Q: The target is a death-on-curing family toxin of a type II toxin-antitoxin system from Bacillaceae.

Target sequence: MDEVKYITEHQIIFLNMHKIRLYSAKEQQGVKEEGLLSSAVNWPKQSAFGEEAYPSIEEKAAALFESLLKNHCFYNANIRTAFASLYMFLRQNGYRLVVNPKEAEDFWVKIVDPDQPEVSFSQIVTWIGEHINPIF

Starting binder: MKEEKKKFDEKKFAEEMAKLAGREISEEEIEEIEKGLKNFRKKYYPPEKYSSEDFAKFMKLVLEVSKFF

Here is the predicted structure of the unmutated complex.
């Protein structure tokens, strides 16, 4: 039960497909950049010199979330897919993400808006840590 | 509380997802969702590797996520 449960590429693709089908039926479905999706899925697992690059659950979650937001892996629903994936990753590892919709929107807009000051990785980690509760 | 395990019902899940949609979902679209779930399950959760419980756990999380995002 201490093993990290990573979200898989096919789970993220499933989430993207269902978000488009349910909320945006006329938009093009599917993976636009398969290599960038693979990169996002594997990024939380990275290590160097025998050390994990992202040792905490919050850091792993942030790595996944930032990658999915910035890599633009899908034709549509990239933001919704990134949040759904973040939520599922956290839930599989014993945490519940607790945010209201406005607060979530304000945050992701800052991350993706080129006209805003860049949000650092550590700021994303902090935000996640402030918005999760453990599920025992 | 012990979790009660029932066989996963793709049709019932598709109906629950349709209730969460931000638009009208036709009965034909619900059937397409059900078909997609069955195809996804066959491809990625084959019974040789995964139990019915494994698939149900994933789909429970999908439903939960769908209530928020």
């Amino acid at each position: 039960m201490d093993e990290v449960k990573y979200i898989t590429e096919h789970q993220i693709i499933f989430l993207n497909m269902h978000k488009i089908r349910l909320y945006s039926a006329k938009e093009q479905q599917g993976v636009k950049e398969e290599g960038l999706l693979s990169s996002a899925v594997n990024w939380p697992k990275q290590s160097a010199f025998g050390e994990e690059a992202y040792p905490s659950i919050e850091e792993k979650a942030a790595a996944l979330f930032e990658s999915l937001l910035k890599n633009h892996c899908f034709y549509n629903a990239n933001i919704r897919t990134a949040f759904a994936s973040l939520y599922m990753f956290l839930r599989q590892n014993g945490y519940r993400l607790v945010v209201n919709p406005k607060e979530a929107e304000d945050f992701w807009v800052k991350i993706v808006d080129p006209d805003q000051p860049e949000v650092s990785f550590s700021q994303i980690v902090t935000w996640i840590g402030e918005h999760i509760n453990p599920i025992f | 509380m012990k979790e009660e395990k029932k066989k996963f019902d793709e049709k019932k899940f598709a109906e629950e997802m349709a209730k969460l949609a931000g638009r009208e979902i036709s009965e034909e679209e619900i059937e397409e969702i059900e078909k997609g779930l069955k195809n996804f399950r066959k491809k990625y959760y084959p019974p040789e590797k995964y139990s019915s419980e494994d698939f149900a756990k994933f789909m429970k999380l999908v439903l939960e996520v769908s209530k928020f995002f």

A: All structures and changes in binding described here are predictions, not measurements.

Q: Round 1 mutates the binder's Leu37 to Lys in helix 2 and Leu61 to Phe in helix 3. What happens?

A: Predicted affinity is much lower. Leu37 originally rests against target Phe14, and Leu61 against target Met88, Arg91 and Gln92. The variant cannot be placed reliably. Burying a charge beside an aromatic ring may be costly, but the two mutations' effects cannot be separated.

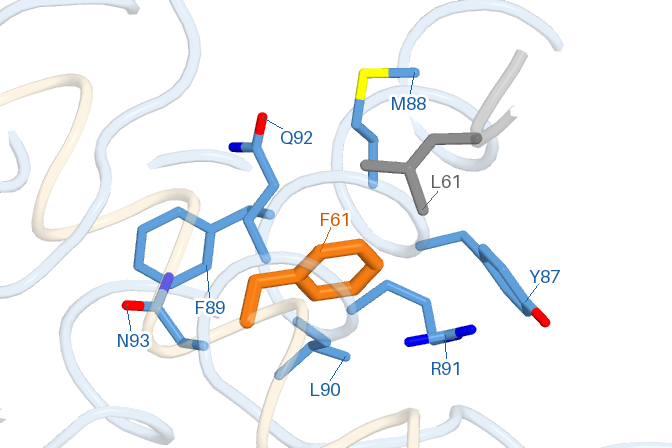
Leu61 to Phe is overlaid on the earlier pose near target Met88, Arg91 and Gln92, with the old side chain gray, the new one orange and target residues blue. Dashes in these pictures mark polar contacts in a single prediction; the description keeps to bonds found in a majority of the models.

Q: What about Met17 to Ser in binder helix 1, with Leu61 to Arg?

A: Predicted affinity is about the same, so the starting design remains the current lead. Ser17 keeps the contact with target Leu22 and adds a hydrogen bond to target His18. Arg61 still lies against target Met88, but brings positive charge near target Arg91. Gains and costs may cancel.

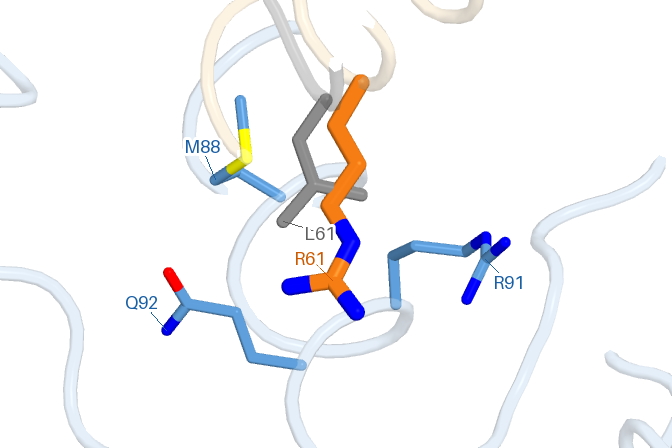
Leu61 to Arg is shown with target Met88, Arg91 and Gln92.

Q: And Gly36 to Ser, in helix 2?

A: Predicted binding is essentially unchanged, and the mutation is not kept. Glycine has no steady partner, and serine only grazes target Met17 and Arg21, probably too lightly to matter.

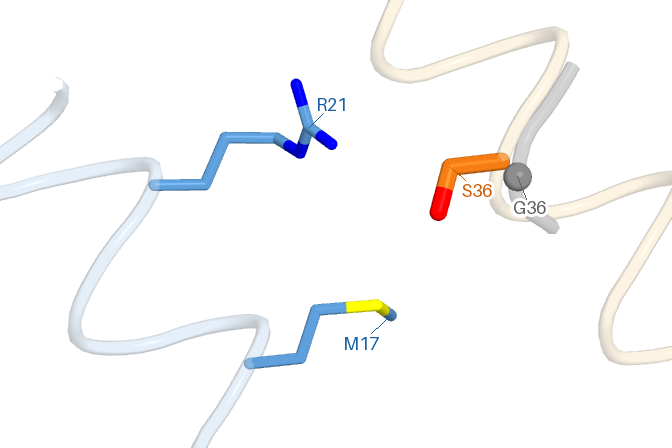
Gly36 to Ser appears beside target Met17 and Arg21.

Q: Round 4 pairs Leu37 to Trp with Phe58 to Arg, in helix 3. How does it fare?

A: The pair is predicted to weaken binding greatly. Both original residues touch target Phe14, and Phe58 also meets target Gln11 and Met88. No dependable bound structure emerges, so crowding by tryptophan and burial of arginine's charge are only possible explanations.

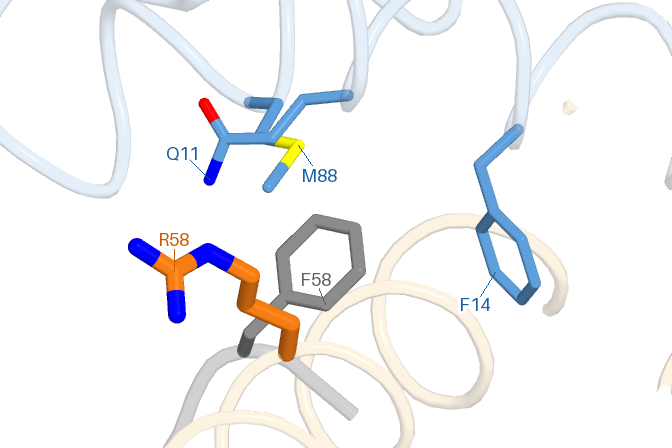
Phe58 to Arg is drawn with target Gln11, Phe14 and Met88.

Q: What does Phe58 to Met do alone?

A: Predicted affinity is lower. The variant's position on the target is uncertain, so its contacts are unknown. Methionine is hydrophobic too, but its flexible chain may fill the space among target Gln11, Phe14 and Met88 less well than a flat ring.

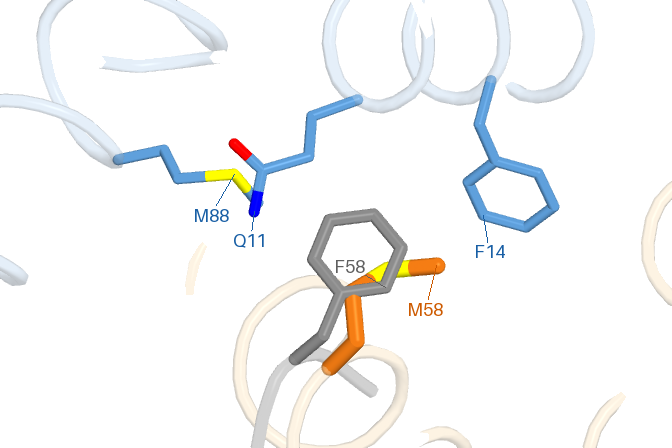
Phe58 to Met is shown among target Gln11, Phe14 and Met88.

Q: And Leu37 to Phe?

A: Predicted affinity holds about level, and the current lead stays. Phenylalanine sits against target Phe14 as leucine does, although binder Met17 loses touch with target Leu22. The position seems to accept either hydrophobic side chain.

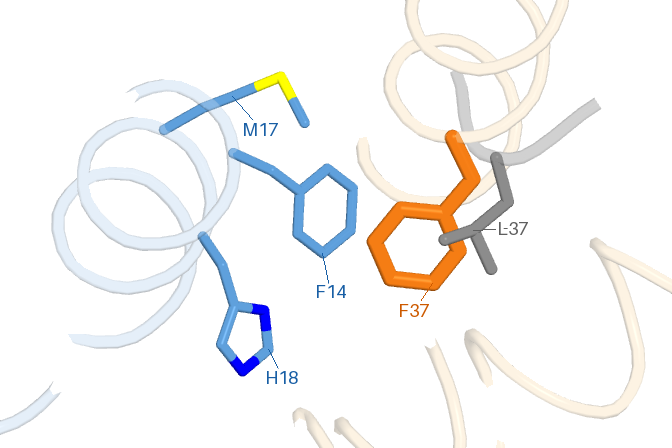
Leu37 to Phe appears with target Phe14, Met17 and His18.

Q: Round 7 changes Gly22 to Met, in the loop after helix 1. What follows?

A: Predicted affinity falls sharply. Glycine only brushes target Leu22 and Tyr23, and the variant has no reliable placement, so contacts do not explain the drop. Perhaps the loop needs a backbone shape that glycine adopts most easily.

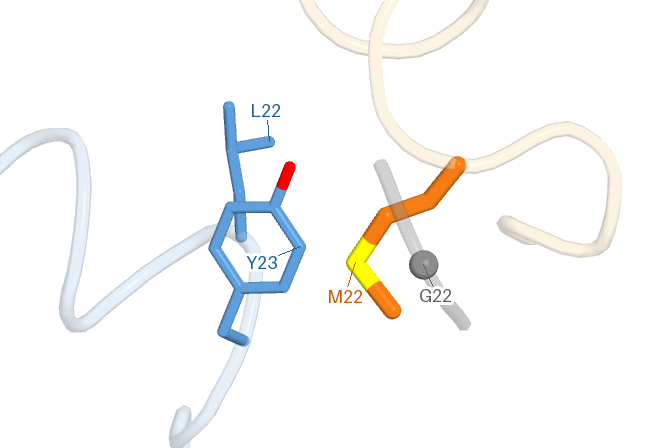
Gly22 to Met is drawn beside target Leu22 and Tyr23.

Q: What about Phe69 to Asn, at the binder's C-terminus?

A: This is predicted to strengthen binding greatly, and it becomes the current lead. Phe69 lies against target Phe83, Tyr87, Leu97 and Val99, with a backbone hydrogen bond to target Lys19. Asn69 instead hydrogen-bonds to target Arg80.

Elsewhere, binder Gly22 gains a backbone-to-backbone hydrogen bond with target Leu22, while binder Met17 and Arg23 reach target Arg21 and Ala25, respectively. A few contacts go, including binder Arg23's bond to target Leu22. A small polar end may let the whole binder settle more favorably.

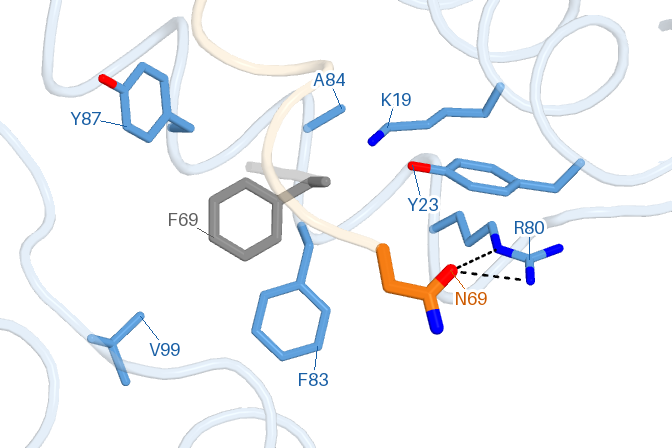
Phe69 to Asn is shown with target Lys19, Arg80, Phe83 and Tyr87.

Q: With Asn69 carried forward, what does Arg23 to Leu do in the binder's first loop?

A: Predicted affinity is much lower. Arginine hydrogen-bonds to the backbone of target Arg21 and touches target Ala25, whereas leucine meets only target Leu22. Binder Gly22 also loses its backbone bond. Leucine's side chain cannot donate a hydrogen bond, which probably loosens the loop.

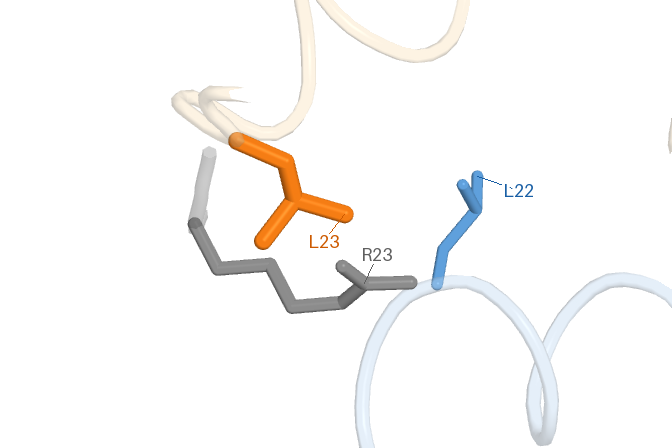
Arg23 to Leu appears near target Leu22, with the old binder overlaid on the new pose.

Q: Round 10 combines Phe13 to Leu, in helix 1, with Asn69 to Phe. What is the result?

A: A large loss of affinity is predicted. Leu13 gives up a faint contact with target His18. Phe69 trades the hydrogen bond to target Arg80 for packing against target Phe83 and Pro101. Reversing round 8 is a likely cause, though Leu13 may contribute.

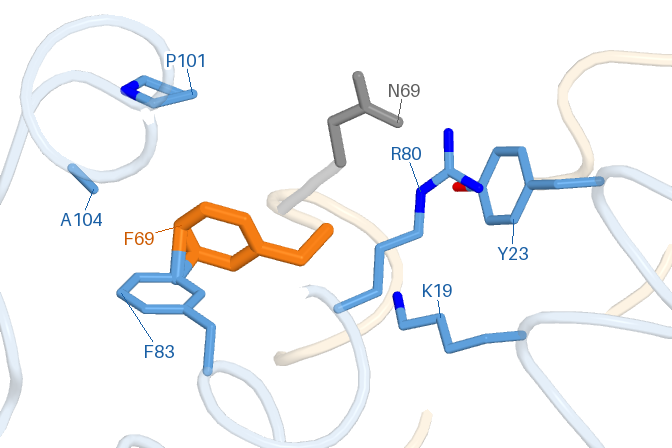
Asn69 to Phe is drawn with target Arg80, Phe83 and Pro101.

Q: How about Arg23 to Val with Tyr44 to Asp, in helix 2?

A: Together they are predicted to weaken binding severely. No trustworthy complex emerges. Valine cannot reproduce arginine's bond to the backbone of target Arg21, and aspartate lacks the tyrosine ring that lies near target His10. Either loss could matter.

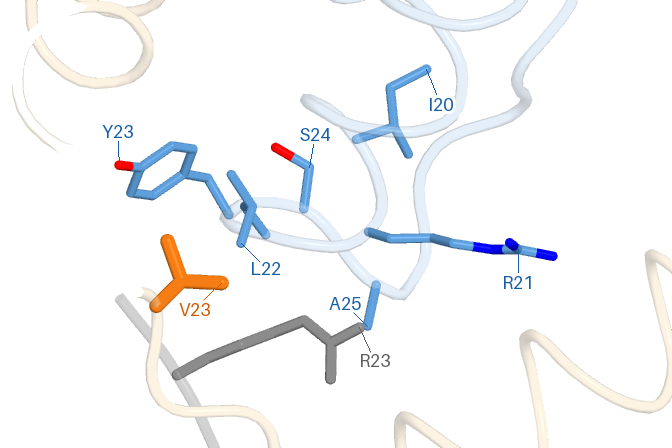
Arg23 to Val is overlaid on the earlier pose near target Arg21, Leu22 and Ala25.

Q: And Phe40 to Gln, also in helix 2?

A: Predicted affinity drops steeply. Phe40 leans on target Phe14 in the current lead, and the variant finds no convincing pose. A polar amide is probably a poor substitute in this aromatic contact.

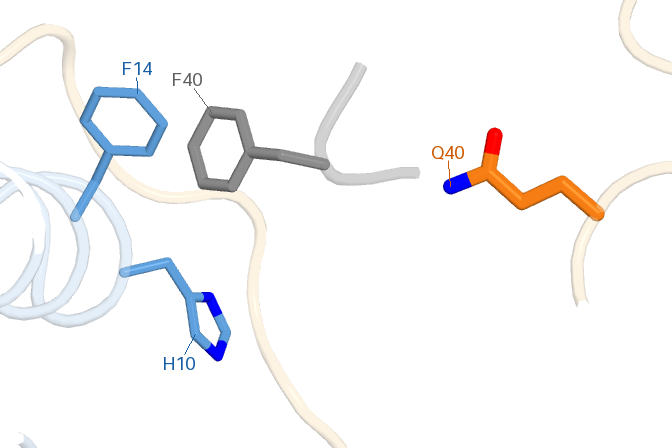
Phe40 to Gln is superimposed on the earlier pose beside target His10 and Phe14.

Q: Round 13 makes Phe13 to Tyr and Phe58 to Met. How do they do?

A: Predicted affinity is far lower. Tyr13 gains a hydrogen bond to target His18, but Met58 makes no lasting contact, and binder Tyr45 loses its bond to target Gln11. Given round 5, removing the ring at position 58 plausibly contributes.

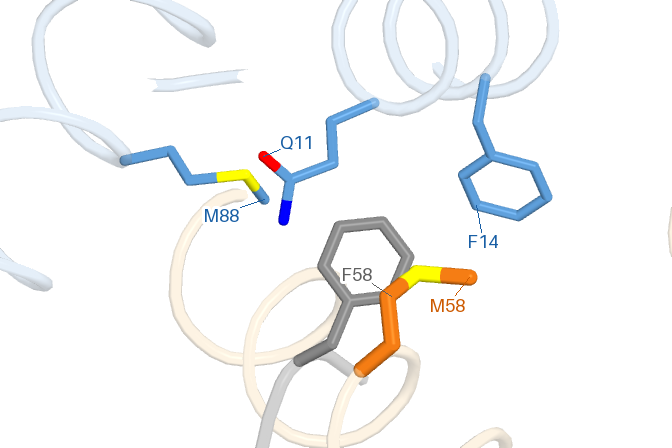
Phe58 to Met appears with target Gln11, Phe14 and Met88.

Q: What happens with Ser66 to Gly, in helix 3?

A: It is predicted to weaken binding greatly. Serine hydrogen-bonds to target His18 and has a backbone bond to target Tyr23, while glycine merely skims target Lys19 and Tyr23. Contacts from the binder's first loop also slip. Both the missing hydroxyl and a floppier helix could be responsible.

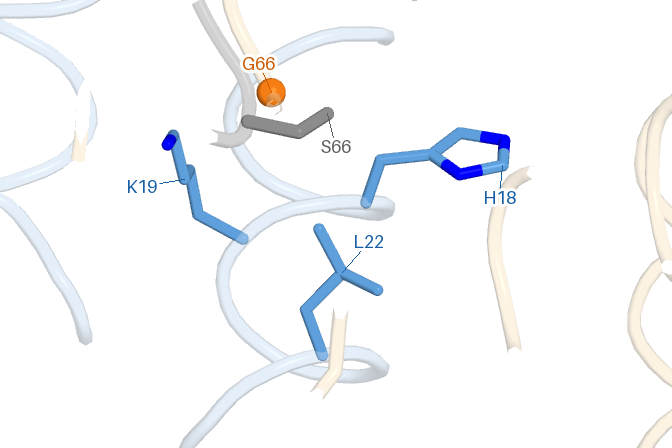
Ser66 to Gly is shown near target His18, Lys19 and Leu22.

Q: And Phe68 to Asp with Asn69 to Phe, both in the tail?

A: Predicted affinity is much lower. Asp68 keeps the contact with target Tyr87 and adds a hydrogen bond to it. Phe69 returns to its original hydrophobic patch, giving up target Arg80, and binder Gly22 loses its backbone bond. This fits a preference for Asn69, though Asp68's share is unknown.

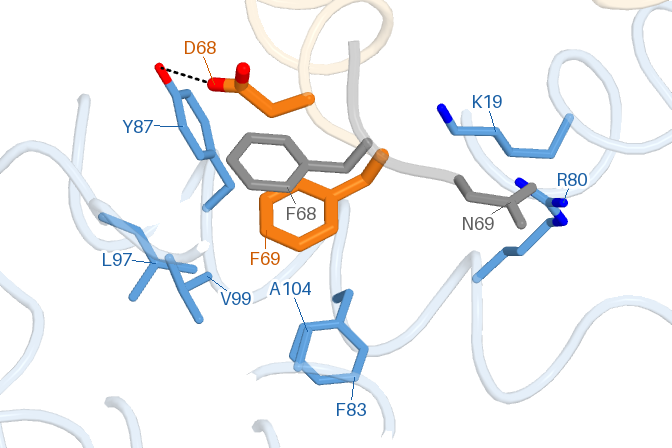
Asn69 to Phe and Phe68 to Asp are drawn with target Arg80, Phe83, Tyr87 and Leu97.

Q: Round 16 takes Val62 to Phe, in helix 3, and Asn69 to Ile. What comes of it?

A: Binding is predicted to be far weaker. Phe62 retains valine's contacts with target Phe14 and His18 and adds target Leu15. Ile69 touches target Pro101 instead of bonding to target Arg80, and the binder's first loop loses contacts again. The added hydrophobic bulk apparently does not compensate, but neither mutation is tested alone.

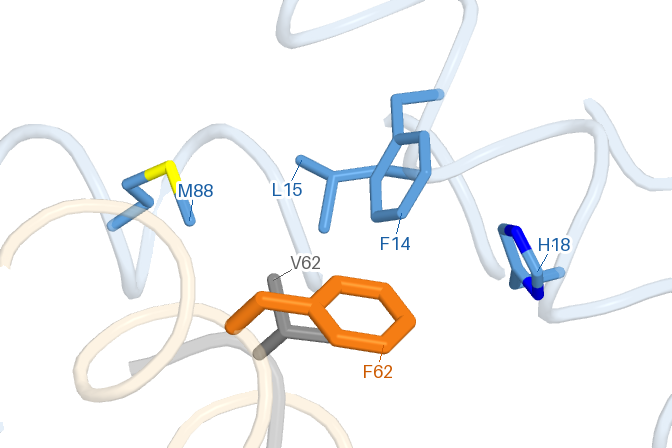
Val62 to Phe appears among target Phe14, Leu15, His18 and Met88.

Q: What about Gly36 to Ser with Tyr50 to Lys, in the loop before helix 3?

A: Predicted affinity is higher, and both mutations join the current lead. Ser36 hydrogen-bonds to target Arg21, where glycine has no steady contact. Neither residue at position 50 engages the target, and binder Lys60 no longer sits near the like charge of target Arg91. The new bond may help, but Ser36 alone is neutral in round 3, on the starting design, so neither mutation can take sole credit.

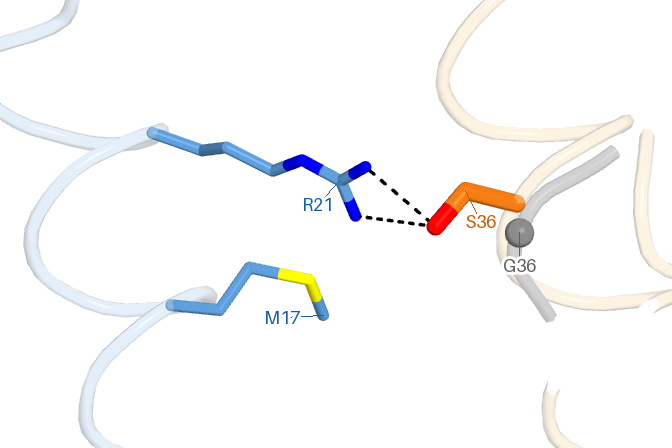
Gly36 to Ser is shown with target Met17 and Arg21.

Q: From there, what do Glu32 to Asp and Ile33 to Leu do in helix 2?

A: They are predicted to weaken binding. Asp32 turns a marginal contact with target Arg21 into a salt bridge, but Leu33 hardly reaches that arginine, which isoleucine rests against. Binder Met17 loses it too. Packing around the arginine may be worth more than pairing its charge.

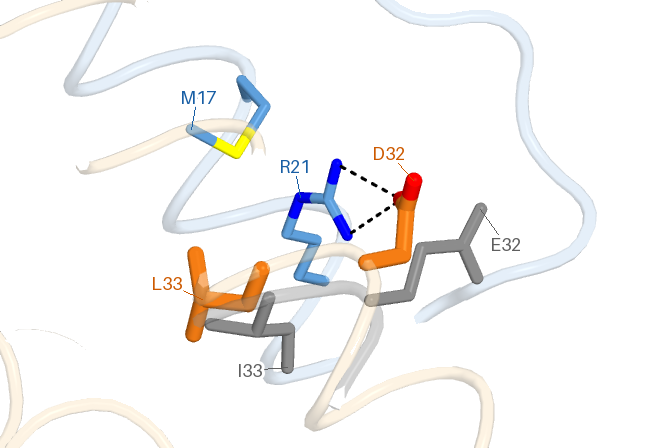
Ile33 to Leu and Glu32 to Asp appear beside target Met17 and Arg21.

Q: And Glu32 to Met with Tyr45 to Phe, just after helix 2?

A: Predicted affinity is much lower. Met32 settles against target Arg21 more fully than glutamate does, but Phe45 lacks the hydroxyl for bonding to target Gln11 and only grazes target His10. Binder Gly22's backbone bond also disappears. The lost hydrogen bonds may outweigh the new packing, though the mutations are not separated.

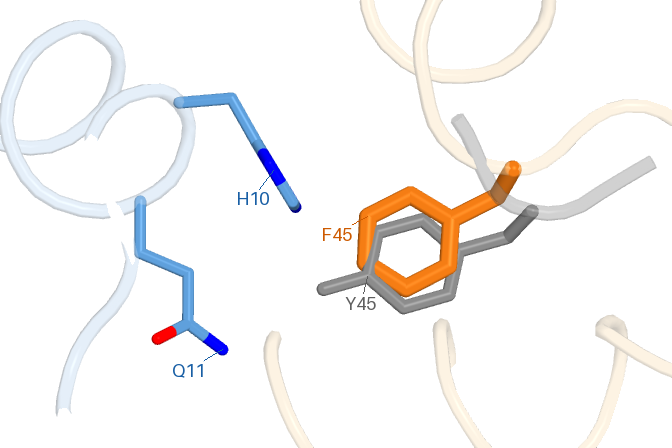
Tyr45 to Phe is drawn with target His10 and Gln11.

Q: Which design is best overall?

A: The round 17 design, carrying Gly36 to Ser, Tyr50 to Lys and Phe69 to Asn. Its predicted affinity is much higher than the starting binder's, and its interface is modelled with confidence.

Its sequence: MKEEKKKFDEKKFAEEMAKLAGREISEEEIEEIEKSLKNFRKKYYPPEKKSSEDFAKFMKLVLEVSKFN

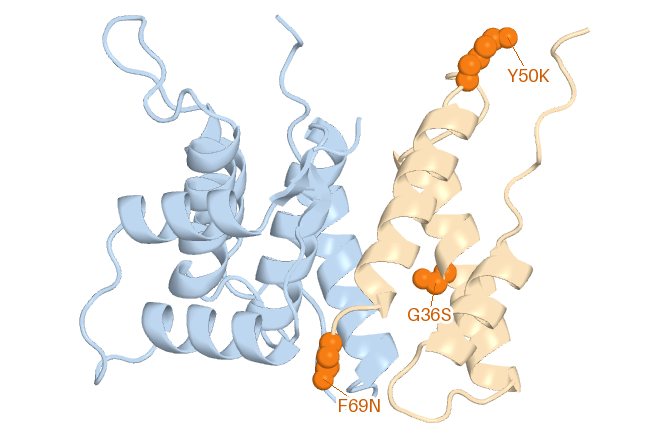
The whole final complex shows the target in pale blue and the binder in pale orange, with side chains that differ from the start as orange spheres.

Q: What does this target want from a binder?

A: The predictions favor a hydrophobic center around target Phe14, with aromatic rings at binder positions 40 and 58 and leucine or phenylalanine at 37, alongside binder Met59 and Val62. Binder Leu61, Val65 and Phe68 extend the packing toward target Met88 and Tyr87, while binder Met17 and Ile33 flank target Arg21.

Around that center, they favor well-placed hydrogen bonds: binder Asn69 to target Arg80, binder Ser66 to target His18, and binder Arg23 to the backbone of target Arg21, with glycine kept at binder position 22. Binder Tyr45 and Ser36 may help through target Gln11 and Arg21, respectively, though that evidence comes from paired mutations.

They argue against polar or charged replacements in the center, stripping those hydrogen-bonding groups, and a large hydrophobic residue at binder position 69, even when it touches more of the target.